Fitting a Helical Minibinder to a WGR Domain-Containing Protein

A protein surface that mixes oily side chains with charged ones poses a chemical problem: a binder gains by hiding the oily groups from water, but pays for any charge it buries without a partner. The site considered here, on a WGR domain-containing protein from Rubellimicrobium, was such a surface. All the structures and binding effects described were inferred by computation, not observed in experiments.

The target sequence, possibly a single domain of the protein, was: MRFYREHRGFEVHLGEAPRTSDAGGVTWLVRGYGKDRANGVAPSRQEAFTAASAAIDRIEDDPYRFPVNLVGYPRESEGDVVTRDGEVLGRWRMSDDEALEMVEFIPEGADDVLFRDHFIGVLCATIQDWYEGRESR

The starting binder, 83 residues long, was: MSKKELFKEIKELIIELLKYFPNKPEVRELKRDVRNINDGNIKRIKFRLGTIFDEIMYGDYSDSVKKIAKRIAKLVMLLVMQD

The binder's third and fourth helices lay against the target's Phe119, in a loop, and Gly121 and Val122, in the adjoining helix. The far end of the third helix reached the target's loop residues Tyr33 and Phe66. Every swap was made in the binder, and each variant was compared with the reference, meaning the best design so far.

The first variant had arginine in place of Lys24 and proline in place of Lys46, and it was predicted to associate less readily than the reference. Arg24, in a loop, gained a salt bridge to the target's Glu11. In the third helix, Lys46 had rested against the target's His118, whereas proline lay against Phe119. The loss of that long side chain may have outweighed the new bridge, though neither swap was tested alone.

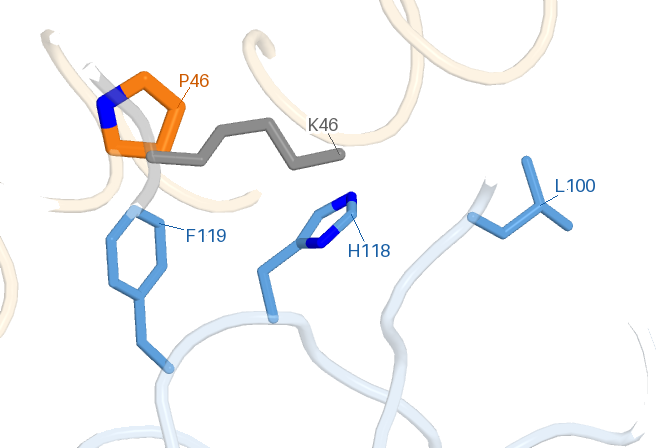
Proline in place of Lys46 near the target's Leu100, His118 and Phe119, with the old side chain gray, the new one orange and target residues blue. Dashes in these pictures mark polar contacts in a single prediction; some don't hold up in repeat predictions, and the text doesn't count them.

With tyrosine in place of Phe53 and isoleucine in place of Met77, predicted binding was far worse. Phe53, in the third helix, had covered the target's Phe119 and Val122, while Met77, in the fourth, had met its Met102 and Asp117. The variant yielded no reliable bound structure. A buried hydroxyl or a stiff, branched replacement for methionine could each have been responsible.

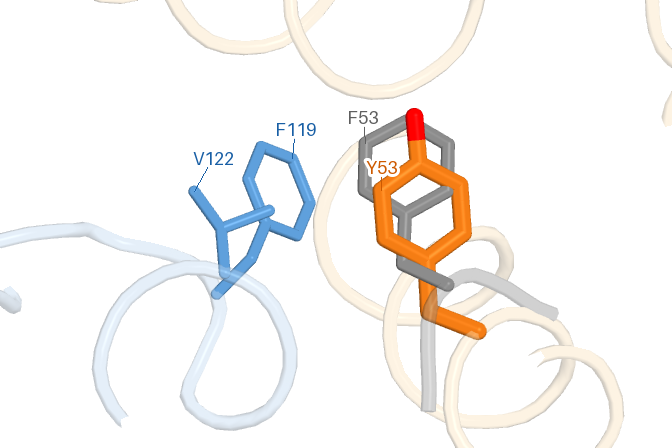
Tyrosine in place of Phe53, overlaid on the earlier design's pose, beside the target's Phe119 and Val122.

Placing tyrosine at both Pro25 and Asp60, two loop positions, was predicted to weaken binding. Position 25 had no lasting contact before or after. Asp60 had only brushed the target's Tyr33 and Lys35, and Tyr60 formed a hydrogen bond to its Arg37. However, the binder shifted: its Asp54 lost a hydrogen bond to the backbone of the target's Gly121, and its Met57 slid off the target's Val122 and Ala125 toward Phe66 and Ile120. The new contacts apparently did not repay the old.

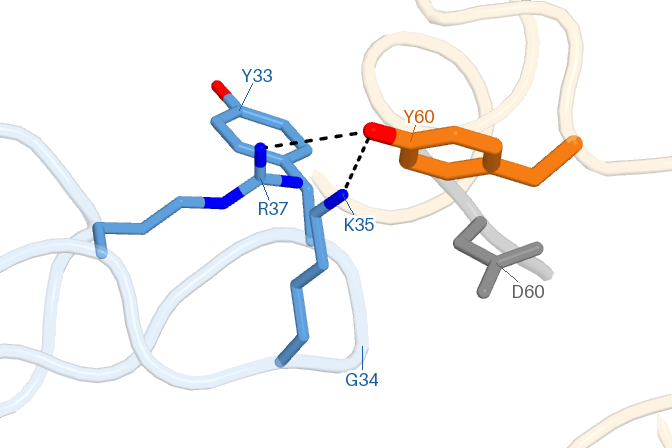
Tyrosine in place of Asp60, with the target's Tyr33, Gly34, Lys35 and Arg37.

With threonine in place of Leu49, the modelled complex seemed more loosely bound. Leucine had reached from the third helix to the target's Phe119, which the shorter, more polar threonine scarcely met. The binder's Met57 also lost touch with the target's Ala125. Poorer coverage of the aromatic ring was the likely cost.

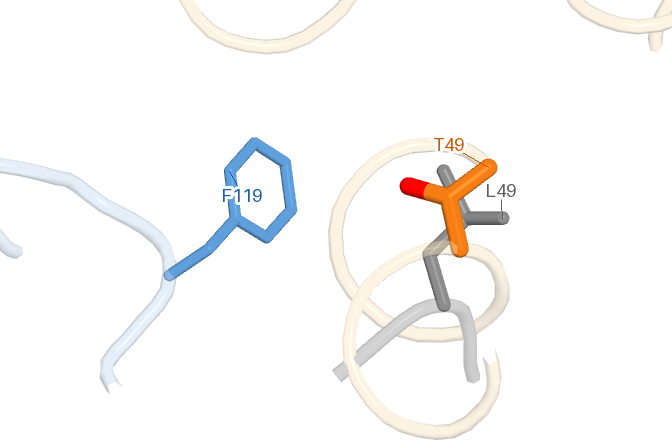
Threonine in place of Leu49, beside the target's Phe119.

By the model's reckoning, valine in place of Tyr58 made a far weaker binder than the reference. From the end of the third helix, tyrosine had spanned the target's Tyr33, Phe66, Gly121 and Cys124. Valine kept only Phe66, and the binder moved so that its Glu26, Thr51 and Ile52 met the target's Tyr33. Valine was probably too short to fill this hollow.

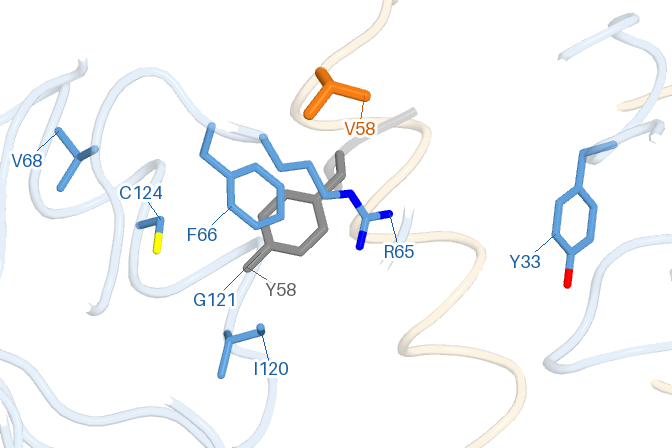
Valine in place of Tyr58, among target residues including Tyr33, Phe66, Gly121 and Cys124.

The variant with tyrosine in place of Leu49 was predicted to associate far less readily than the reference. Leucine's contact with the target's Phe119 gave way to a complex that could not be modelled with confidence. Taken with threonine, this suggested a snug nonpolar space, underfilled by a small side chain and crowded by a large ring.

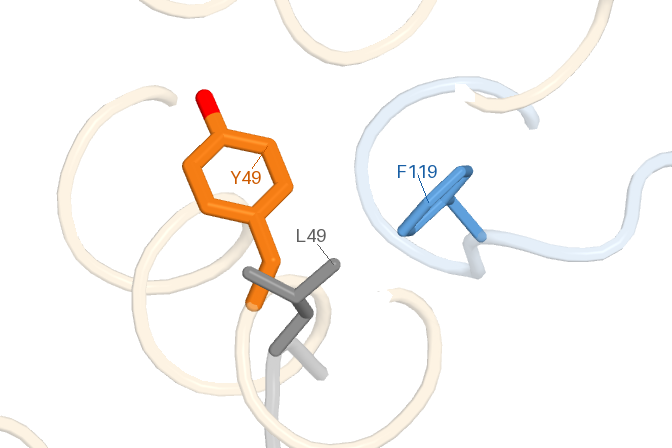
Tyrosine in place of Leu49, beside the target's Phe119.

With arginine in place of Glu55 and isoleucine in place of Val76, computed binding was worse. Glu55, in the third helix, had lain against the target's Tyr33, whereas arginine only grazed Tyr33 and Gly9. In the fourth helix, isoleucine met the target's Phe119 just as valine had. The contacts pointed toward position 55, without isolating it, and a new salt bridge from the binder's Lys24 to the target's Glu11 did not compensate.

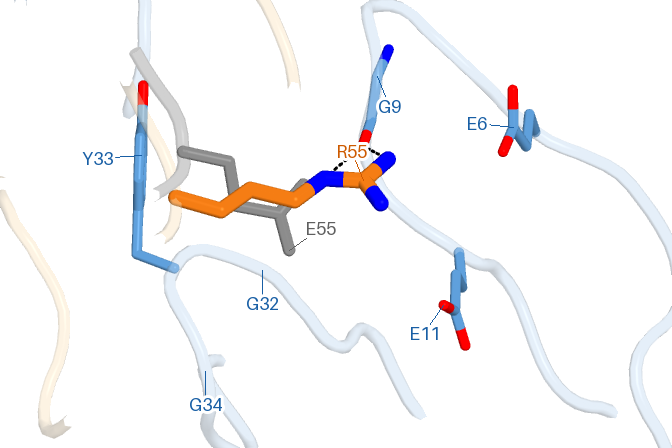
Arginine in place of Glu55, near target residues including Gly9, Glu11 and Tyr33.

Histidine in place of Tyr58, together with asparagine in place of Gly59, was predicted to weaken binding. Asn59, in the loop after the third helix, gained a hydrogen bond to the target's Arg37, where glycine had only skimmed Tyr33. Histidine, like valine, kept just the target's Phe66 from among tyrosine's partners. A smaller, more polar ring seemed a poor match for this hollow, although the asparagine may have contributed.

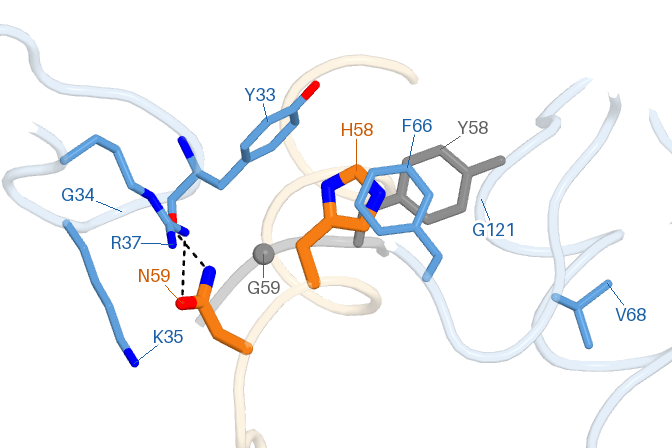
Histidine in place of Tyr58 and asparagine in place of Gly59, near the target's Tyr33, Arg37, Phe66 and Gly121.

With glutamate in place of Lys46 and asparagine in place of Glu55, the predicted complex seemed looser. Glu46 stayed against the target's His118 and added a hydrogen bond to it, but the binder's Val80 lost that histidine, and Asn55 made only glancing contact with the target's Tyr33 and Gly34. The Lys24 salt bridge appeared again. Putting a negative charge near the target's Glu101 and loosening the hold on its Tyr33 were both plausible costs.

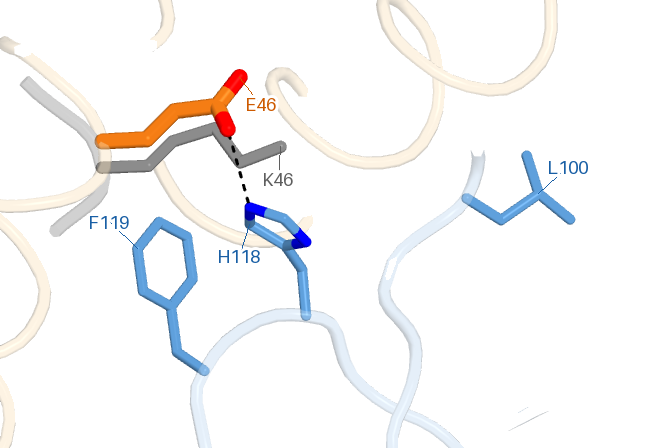
Glutamate in place of Lys46, with the target's Leu100, His118 and Phe119.

The model judged the variant with glutamate in place of Ala73 a far weaker binder. Alanine's methyl group, on the fourth helix, had nestled against the target's Phe119 and Val122, and with glutamate no dependable pose emerged. A larger, charged group presumably found neither room nor a partner there.

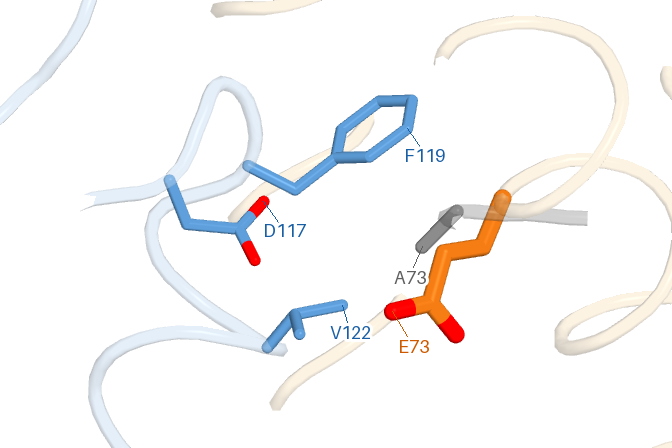
Glutamate in place of Ala73, near the target's Asp117, Phe119 and Val122.

The variant with lysine in place of Phe53 and arginine in place of Lys70 was expected to associate far less readily. It too could not be placed confidently on the target. Lys70, in the fourth helix, had been only marginally in touch with the target's Asp129, and arginine preserved its charge. Suspicion therefore fell on trading Phe53's ring for a charge over the target's Phe119 and Val122, though this remained an inference.

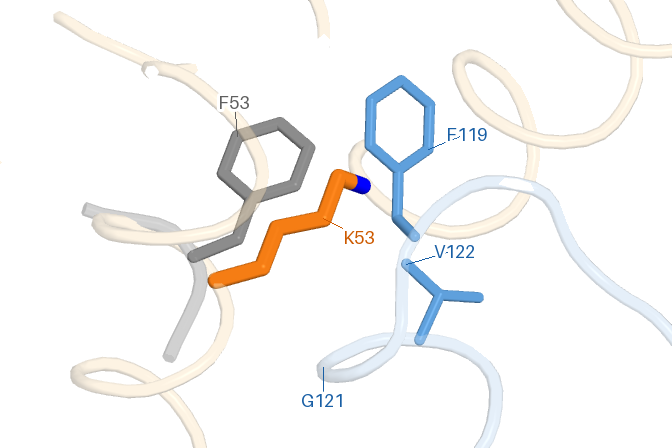
Lysine in place of Phe53, with the target's Phe119, Gly121 and Val122.

With leucine in place of Tyr58, predicted binding was essentially unaffected, and the reference stayed. Leucine retained the target's Tyr33, Phe66 and Gly121, giving up only Cys124, while the binder's Asp60 gained a salt bridge to the target's Arg37. Set beside valine and histidine, this implied that nonpolar reach mattered more here than an aromatic ring or a hydroxyl.

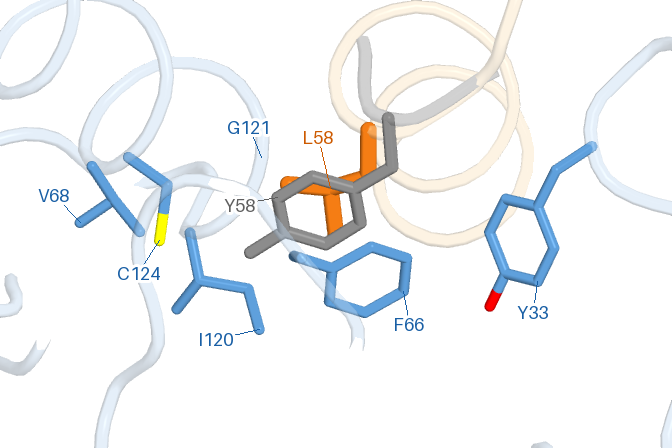
Leucine in place of Tyr58, among target residues including Tyr33, Phe66, Gly121 and Cys124.

Proline in place of Thr51 was predicted to strengthen binding, and this variant became the reference. Neither residue, in the third helix, made lasting contact with the target, and the binder's Met57 even lost the target's Ala125. The contacts did not explain the gain. Proline restricts the backbone and can bend a helix, so an indirect effect on shape was possible.

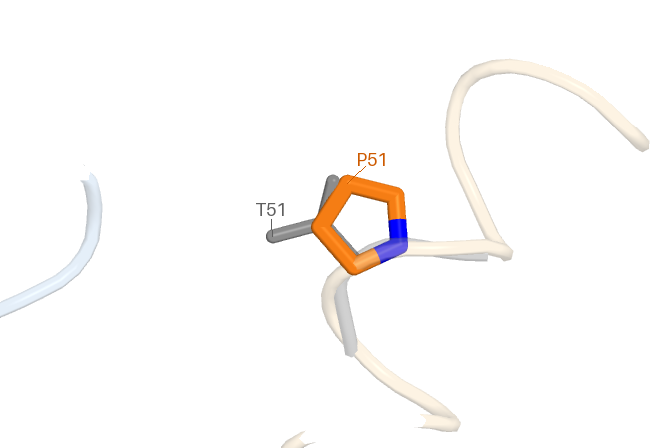
Proline in place of Thr51, with no target residue near enough to be drawn.

With arginine in place of Lys46 and phenylalanine in place of Val76, the modelled complex seemed more tightly bound, and both swaps joined Pro51 in the reference. In the proline-bearing design, Lys46 had lain against the target's His118 and Phe119, with a hydrogen bond to the histidine. Arginine kept these and added a salt bridge to the target's Glu101. Val76 had by then been touching the target's His118, whereas Phe76 met Phe119, and the binder's Met57 regained the target's Ala125. Charge pairing and contact between aromatic rings were both reasonable explanations, and their shares could not be separated.

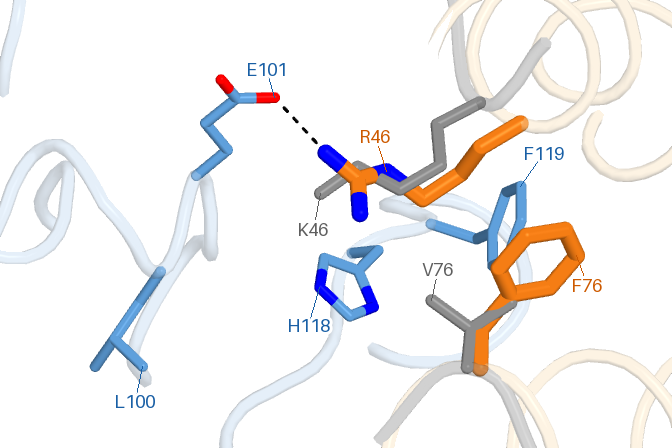
Arginine in place of Lys46 and phenylalanine in place of Val76, with the target's Leu100, Glu101, His118 and Phe119.

Glycine in place of Ala73, with isoleucine in place of Phe76, gave a weaker binder than this reference in the calculations. Isoleucine still met the target's Phe119, but glycine hardly reached that ring and lost Val122. Removing the methyl group probably left a gap, and glycine also tends to destabilize helices. The loss of the ring at position 76 may have added to the cost.

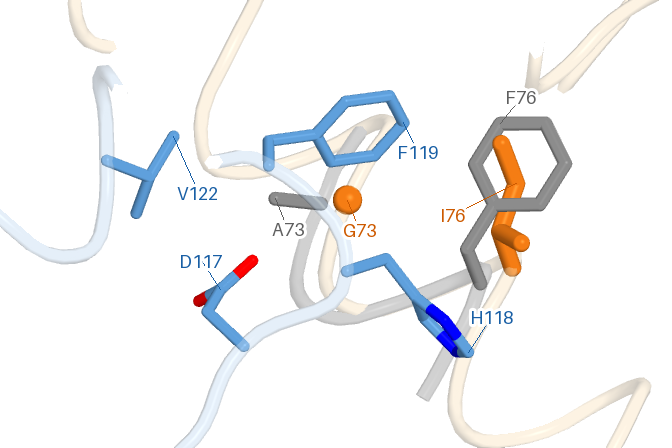
Isoleucine in place of Phe76 and glycine in place of Ala73, near the target's Asp117, His118, Phe119 and Val122.

The variant with isoleucine in place of Asn23 and histidine in place of Lys24 was predicted to associate less readily. In the reference, this binder loop had reached the target's strands: Asn23 lay against Phe3 and Glu11 and formed a hydrogen bond to the latter, while Lys24 bonded to the backbone of the target's Gly9. Neither replacement held any lasting contact, and the binder's Met57 again left the target's Ala125. The loop thus appeared to contribute a hold of its own.

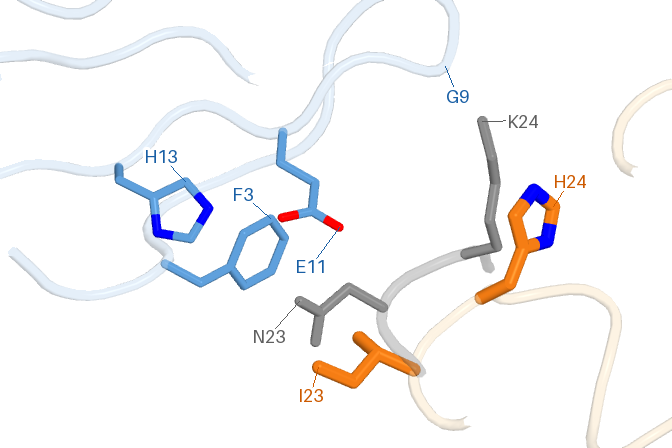
Isoleucine in place of Asn23 and histidine in place of Lys24, with the target's Phe3, Gly9, Glu11 and His13.

With tyrosine in place of Asn23 and tryptophan in place of Met77, computed binding was about the same, and the reference was kept. Tyr23 lost the hydrogen bond but still covered the target's Phe3 and Glu11. Trp77 retained the target's Met102 and exchanged Asp117 for Arg116. Both positions seemed to accept large rings, unless a gain at one concealed a loss at the other.

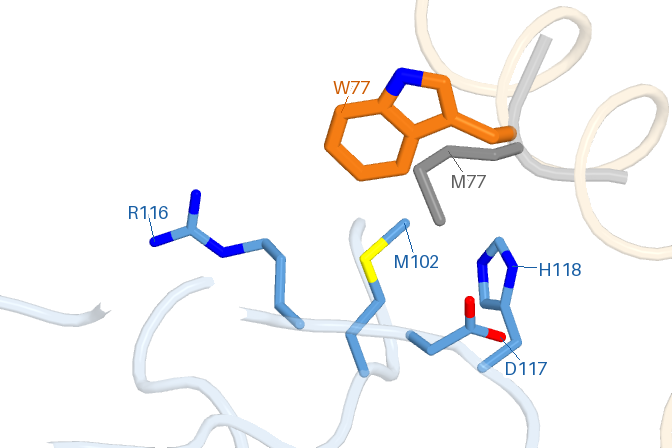
Tryptophan in place of Met77, near the target's Met102, Arg116, Asp117 and His118.

The best design overall carried arginine in place of Lys46, proline in place of Thr51 and phenylalanine in place of Val76. It was predicted to bind far better than the starting design, with a confidently modelled interface.

Its sequence was: MSKKELFKEIKELIIELLKYFPNKPEVRELKRDVRNINDGNIKRIRFRLGPIFDEIMYGDYSDSVKKIAKRIAKLFMLLVMQD

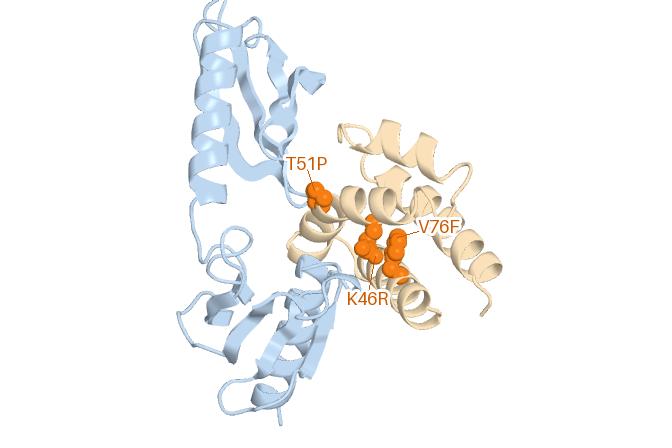
The whole final complex, with the target pale blue, the binder pale orange and the side chains that differ from the start as orange spheres.

The predictions favored, above all, a closely fitted nonpolar cover for the target's Phe119 and Val122. The binder supplied it with leucine at 49, phenylalanine at 53 and 76, and a small alanine at 73, flanked by Met57 on the target's helix and Met77 on its Met102. Position 58 called for a side chain such as tyrosine or leucine, able to bridge the target's Tyr33, Phe66 and Gly121.

Around that core, the favored design paired its Lys43 and Arg46 with the target's Glu101, and its Lys70 with the target's Asp129. Its Asp54 and Glu55 bonded to the backbone of the target's Gly121 and Tyr33, respectively, and its loop at 23 and 24 stayed in touch with the target's Phe3, Gly9 and Glu11. Pro51 was favored for reasons the contacts left open. The predictions argued against charged or polar groups in the core, against shrinking or crowding positions 49 and 73, against a short side chain at 58, and against accepting a new hydrogen bond at the rim at the price of established packing.